Client: The target is a glycosyltransferase 2-like domain-containing protein from Bifidobacterium breve: MNVTQRQDWDTSILESISNNSTIDVSVIVPCYKVEQFVRDCIKSITEQRTSANFEILAIDDGSPDKTGIILDELAKTDSRIRVIHQDNRGLSGTRNTGIGLARGETLMFVDSDDI

The starting antibody Fv, numbered sequentially along each chain, is: VH: EVKLHQSGAELVNPGASVKISCKAPGYKFTISYFEWVKQRPGHGLEWIGEIQTFRGETNYNEKFKDKATFTADTSSNTAYMQLSSLTSDDSAVYYCAKAQVQYWGQGTTVTVSS VL: DIELTQSPSSMYASLGERVTITCKASQDVGDDLNWFQQKPGKSPKTLIYHADELADGVPSRFSGSGSGQDYSLIISSLEFEDMGIYYCLQAEDYPYTFGGGTKLELK

In silico complex, binder last:
């Protein structure tokens, strides 16, 4: 796995994750102006029947609508959902953020407006 | 709506340095891109550069790379620009901007005494 | 560096008139083109981002269009408050660059 340089976050949280977590798949979900779809998109991923340990890396690309708020709400109910907010950089920039922050051995990209 | 707040006006001597701050609101765990822009009367707008708060990555306009130094504090979502070795050419209004110059601060006037 | 050429550099227009300001890029800037309005003594105010997206709180008489190298800012019916200097900016490639400005005055 090519490990991208990580930003130091809250040290206690990062130490807990790195000590005991093995994540098979990072599901990268770029989100921009998708308040109407994002809840259903994330739900379809959380409802997957799989033995794989996965994280959902949902990246709010500076959405002006309720997309970011909805993502934060969803993350409160499912610890597999990891929300990152960023200034708008477009789809390519958002995917690059996802690649740089992903913890999984395998990456998967999901379009947030597909259900 | 994003509202950017810059530090106040500066009156400084030639050869001195000044540090301008720019604070933005944001979501928890925000990766921010701050830009800096110079405006002098009769000279239009000049982009000085950009800093990304997540890794501190900077991109300077070549014209300003020996003049400006960017830093940021991710925990407070605050960017800083230090201007060094000030001359009269550095007297200007300096704006911070955010997200590829989609949002603007109120500006900080720097006056270098002659 | 990507050069942005605004036209006209200045103009007079009457209330209610349709106004078009253009910005031509020396190379393709996609939708990474923003428009700003600046009034005397004030900071710039974003009107349009992503070439055609209206910023929050901006009246619907403003619109943006264009792609590639040719972009326009359109004021469908000029109001008294629309006086000022208008700038375009490309954020496609470093260094980001501004157009030279268009001064809009009421006739």

Consultant: All structures and outcomes here are computed predictions, not laboratory measurements.

Client: What does heavy-chain I31H do?

Consultant: I31, in CDR-H1, rests against target I84 and Q86, and its backbone hydrogen-bonds with those of target H85 and D87. The variant ranks much worse, with no reliable placement on the target. A polar ring probably fits poorly where the aliphatic side chain sat.

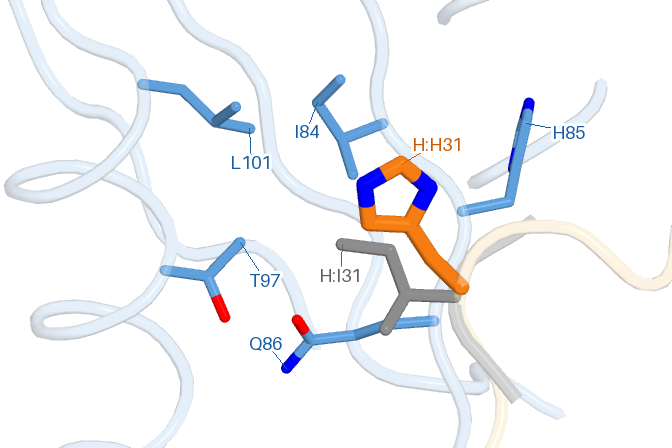
Heavy-chain I31H near target I84, H85 and Q86, with the old side chain gray, the new one orange and target residues blue. Each close-up shows one of several predicted models, with close polar atoms joined by dashes; the text follows the consensus of the predictions, so the two can differ.

Client: What about heavy-chain I31R with F54Q?

Consultant: Besides I31, this replaces the CDR-H2 ring lying against target L101. Predicted affinity falls sharply, and the pose is uncertain. Losing hydrophobic contact at either position could be responsible.

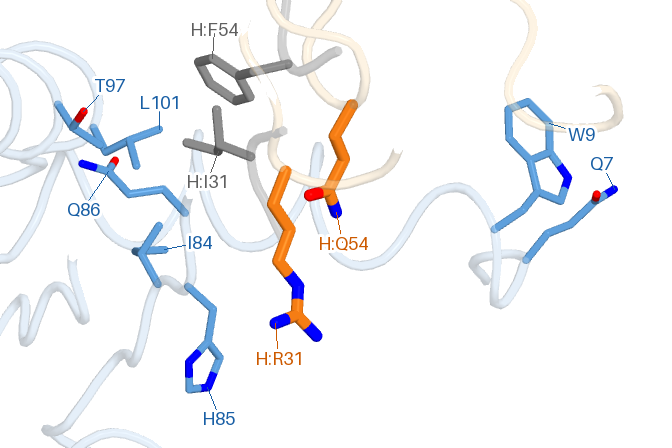
Heavy-chain I31R and F54Q near target I84, Q86 and L101.

Client: And heavy-chain I31R with S32E?

Consultant: S32, next to I31, only grazes target D87. The pair is strongly disfavored by the calculation and yields no dependable pose. Arginine may crowd position 31, or glutamate may repel D87.

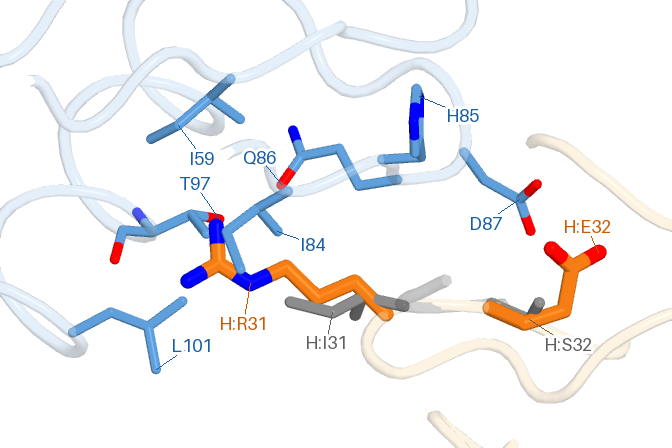
Heavy-chain I31R and S32E, overlaid on the earlier pose, near target I84, Q86 and D87.

Client: How does heavy-chain I31N with F54V fare?

Consultant: These again replace the residues meeting target I84, Q86 and L101. It is a large predicted loss, without a trustworthy pose. Asparagine is near isoleucine's size, so polarity may matter, though shrinking F54 could also hurt.

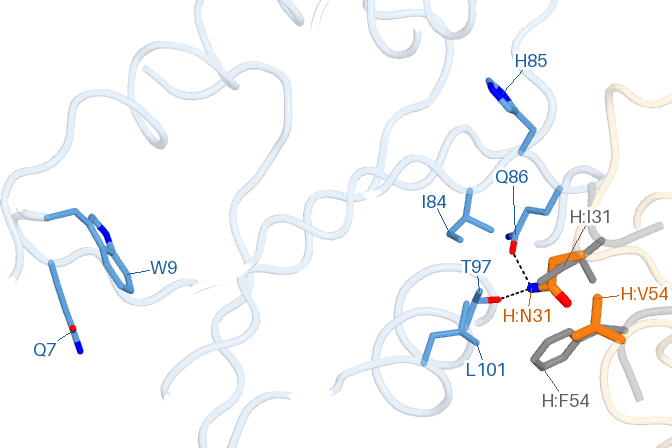
Heavy-chain I31N and F54V near target I84, Q86 and L101.

Client: What happens with heavy-chain Q100R?

Consultant: Q100, in CDR-H3, leans against target R89. The variant ranks better and becomes the running best. Arginine keeps that contact and hydrogen-bonds to the side chain and backbone of target N88, which apparently outweighs having like charges close together. Elsewhere, heavy-chain F29 reaches target G62, and heavy-chain R55 bonds to the backbone of target G100.

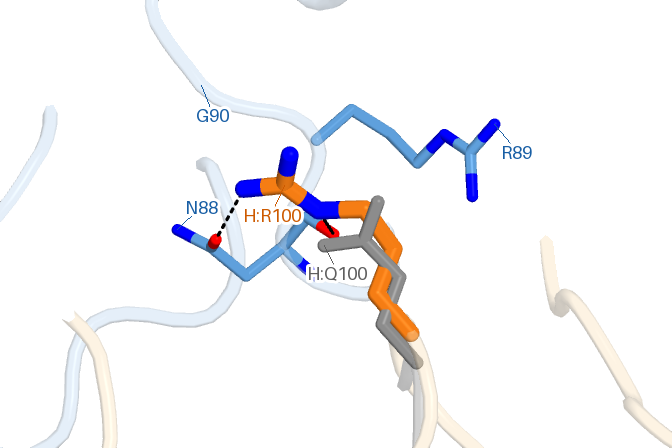
Heavy-chain Q100R beside target N88, R89 and G90.

Client: Building on that, what about heavy-chain Y33R?

Consultant: Y33, in CDR-H1, lies against target D87 and R89, and its backbone hydrogen-bonds to D87. The substitution is expected to hurt badly, and no reliable pose emerges. It plausibly trades a well-seated ring for repulsion from R89.

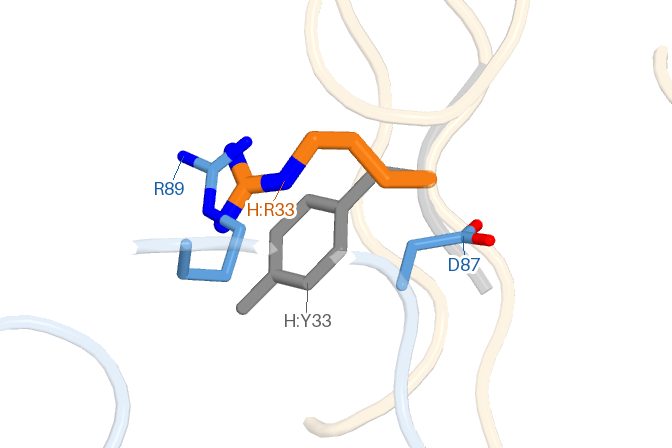
Heavy-chain Y33R, overlaid on the earlier pose, beside target D87 and R89.

Client: And the opposite charge, heavy-chain Y33D?

Consultant: This removes the same ring from target D87 and R89. Predicted affinity falls. Aspartate keeps the backbone bond and forms a salt bridge with R89, but sits near the negative D87. Heavy-chain E50 loses its own bridge to R89, and the recent F29 and R55 contacts vanish, so the new ion pair seems a poor trade.

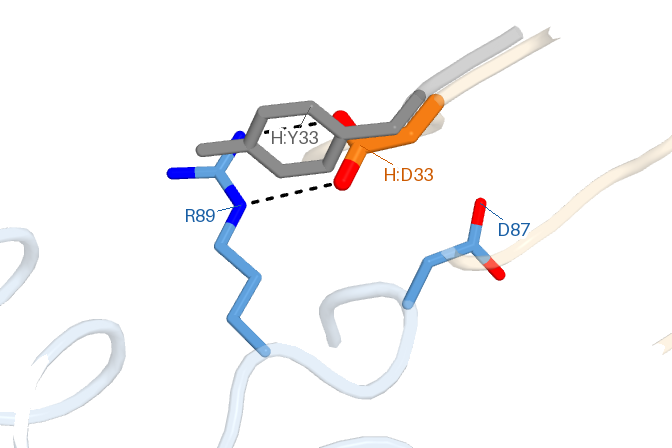
Heavy-chain Y33D beside target D87 and R89.

Client: What does light-chain Y96K do?

Consultant: In the running best, this CDR-L3 tyrosine only brushes target R89. The variant ranks far worse and cannot be placed reliably. So light a contact hardly explains that; lysine may repel R89, or the ring may support the antibody's own loops.

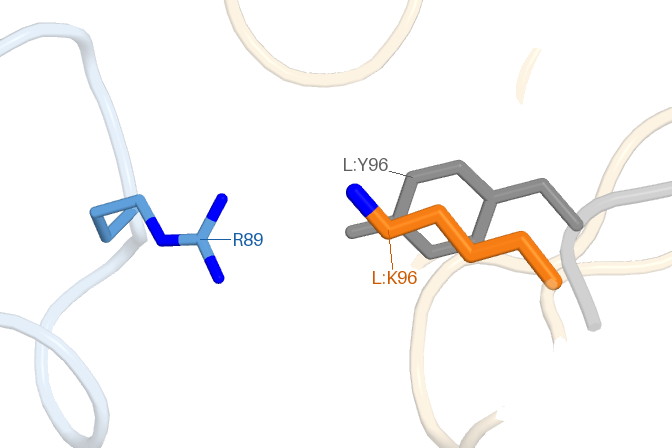
Light-chain Y96K near target R89.

Client: How about heavy-chain Y27F with T30I?

Consultant: In CDR-H1, Y27 now hydrogen-bonds to target D87. T30 touches target I84 and bonds to the H85 backbone through both its backbone and side chain. The pair is a predicted loss. F27 scarcely reaches D87, and I30 keeps only the backbone pairing. Removing either hydroxyl could account for it.

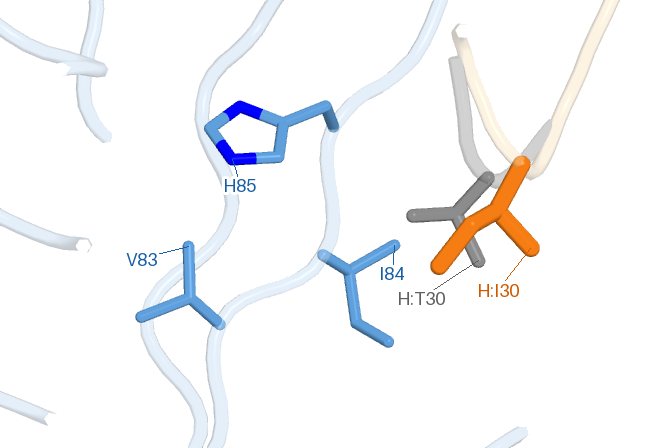
Heavy-chain T30I beside target V83, I84 and H85.

Client: And heavy-chain I31T with A99G?

Consultant: I31 meets target I84 and Q86, while A99, in CDR-H3, touches target D87. The calculation strongly disfavors the pair, leaving the pose unresolved. Threonine's similar branching may not make up for its polarity, or glycine may loosen CDR-H3.

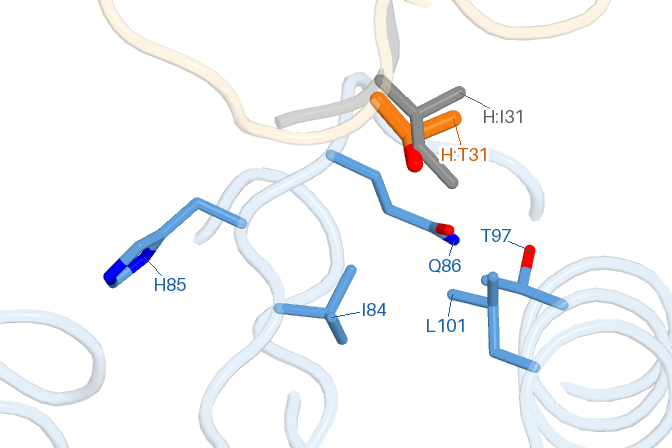
Heavy-chain I31T near target I84, H85 and Q86.

Client: What about heavy-chain T30D with light-chain Y49F?

Consultant: T30 holds target I84 and the H85 backbone, while Y49, a framework residue, skims target Y32 and P64. Predicted affinity rises, and both substitutions enter the running best. D30 preserves threonine's contacts, F49 skims only Y32, and heavy-chain Q102 gains a hydrogen bond to target N88. These small shifts don't establish which substitution helps.

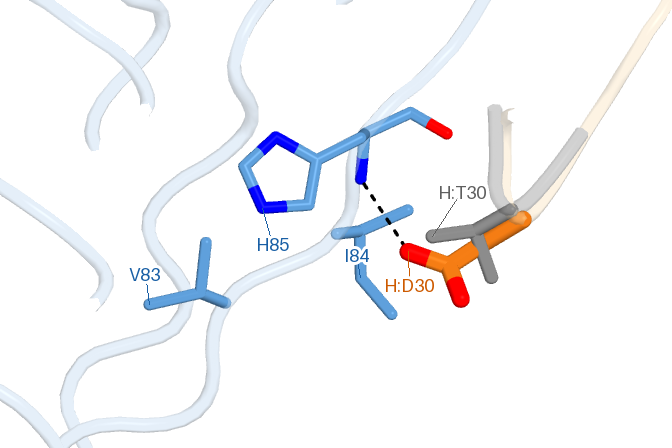
Heavy-chain T30D beside target V83, I84 and H85, with the old binder overlaid on the new pose.

Client: How does heavy-chain Y27Q with Y33Q compare?

Consultant: Y27 now rests against target H85 and hydrogen-bonds to it, while Y33 spans target D87 and R89. This ranks much worse. Q27 leaves H85, and Q33 hydrogen-bonds to R89 but loses the ring's packing. The salt bridge to R89 passes from heavy-chain E50 to E57. Polar contacts seem unable to replace these rings, though their separate costs are unknown.

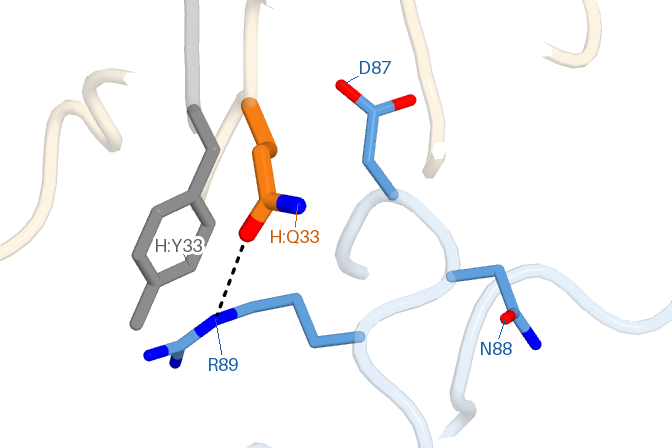
Heavy-chain Y33Q beside target D87, N88 and R89.

Client: What happens with heavy-chain D30W and R100E?

Consultant: D30 contacts target I84 and H85, while R100 hydrogen-bonds to target N88 and the R89 backbone. The predicted loss is large. E100 and heavy-chain E35 both form salt bridges with R89, but the side-chain hydrogen bonds of D30 and R100 disappear. Heavy-chain Y33, K98 and A99 also stop pressing against target D87. Charge pairing apparently cannot compensate.

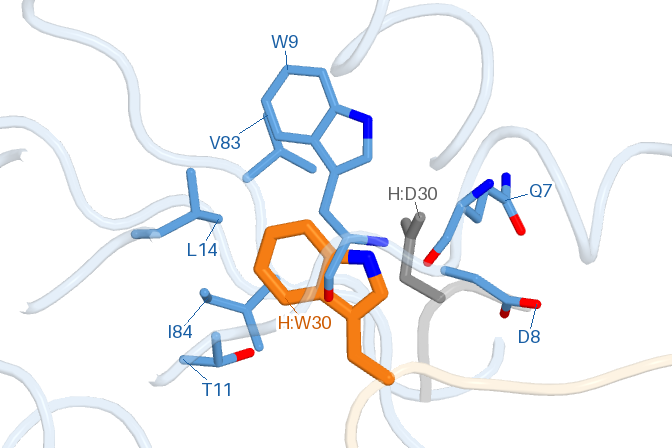
Heavy-chain D30W near target W9, V83 and I84.

Client: And heavy-chain Y33N with E35N?

Consultant: Y33 covers target D87 and R89, and nearby E35 is just within reach of R89. Predicted affinity drops steeply. N33 keeps only the backbone bond, N35 makes no lasting contact, and heavy-chain E50 loses its salt bridge. The missing ring is a likely cause, though the lost charge may contribute.

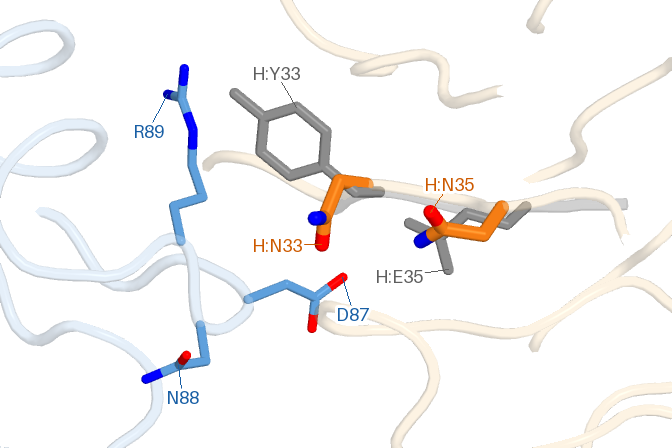
Heavy-chain Y33N and E35N near target D87, N88 and R89.

Client: What about a hydrophobic replacement, heavy-chain Y33L?

Consultant: Here only the tyrosine against target D87 and R89 changes. It is expected to hurt considerably. Leucine holds D87 but misses R89, and heavy-chain E50 again loses its bridge. This suggests the ring helps position R89, which hydrophobicity alone cannot do.

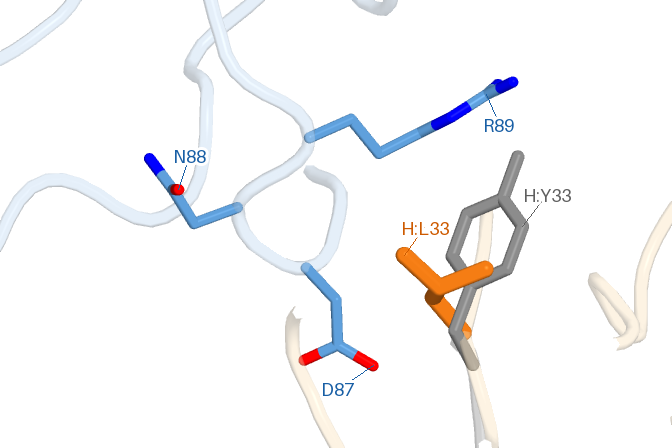
Heavy-chain Y33L beside target D87, N88 and R89.

Client: How does heavy-chain F29V with light-chain F49Y fare?

Consultant: F29, in CDR-H1, touches target G62, H85, Q86 and D87; F49, reverting to tyrosine, grazes target Y32. The calculation favors this variant, making it the running best. V29 contacts just H85 and Q86, and Y49 skims target P64 again. Light-chain H50 gains a hydrogen bond to target Y32, while heavy-chain Q102 loses its bond to target N88. Valine may let the loop settle, but the contacts don't clearly explain the gain or separate the substitutions.

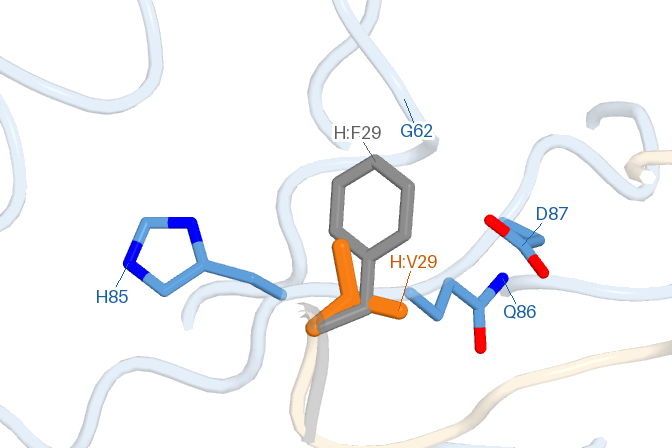
Heavy-chain F29V near target G62, H85, Q86 and D87.

Client: Which design is best overall?

Consultant: That last variant, which ranks far better than the start and has a confidently predicted interface. It carries heavy-chain F29V, T30D and Q100R, with the original light chain: VH: EVKLHQSGAELVNPGASVKISCKAPGYKVDISYFEWVKQRPGHGLEWIGEIQTFRGETNYNEKFKDKATFTADTSSNTAYMQLSSLTSDDSAVYYCAKARVQYWGQGTTVTVSS VL: DIELTQSPSSMYASLGERVTITCKASQDVGDDLNWFQQKPGKSPKTLIYHADELADGVPSRFSGSGSGQDYSLIISSLEFEDMGIYYCLQAEDYPYTFGGGTKLELK

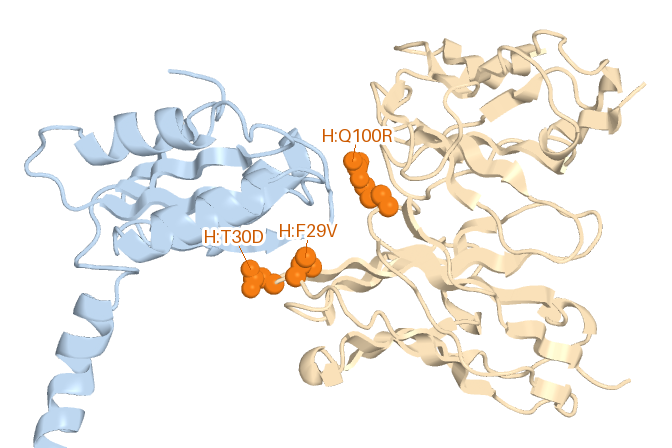
The final complex, with the target pale blue, the binder pale orange and side chains that differ from the start as orange spheres.

Client: So what does this target want from a binder?

Consultant: The predictions favor CDR-H1 pairing backbone to backbone with target H85 and D87. On the heavy chain, they favor a compact side chain at 29, a small hydrogen-bonding one at 30, isoleucine at 31 against target I84 and Q86, and tyrosine at 33 across target D87 and R89. Arginine at 100 suits target N88. Only at 31, 33 and 100 do single substitutions support these preferences.

Around that core, the favored design pairs heavy-chain K98 with target D87, heavy-chain E50 with target R89 and light-chain E53 with target K33. Heavy-chain F54 covers target L101, while light-chain H50 and Y94 supply hydrogen bonds.

The predictions argue against polar or charged residues at heavy-chain 31, every tested replacement of heavy-chain Y33, lysine at light-chain 96, and giving up packing or hydrogen bonds for a salt bridge to target R89.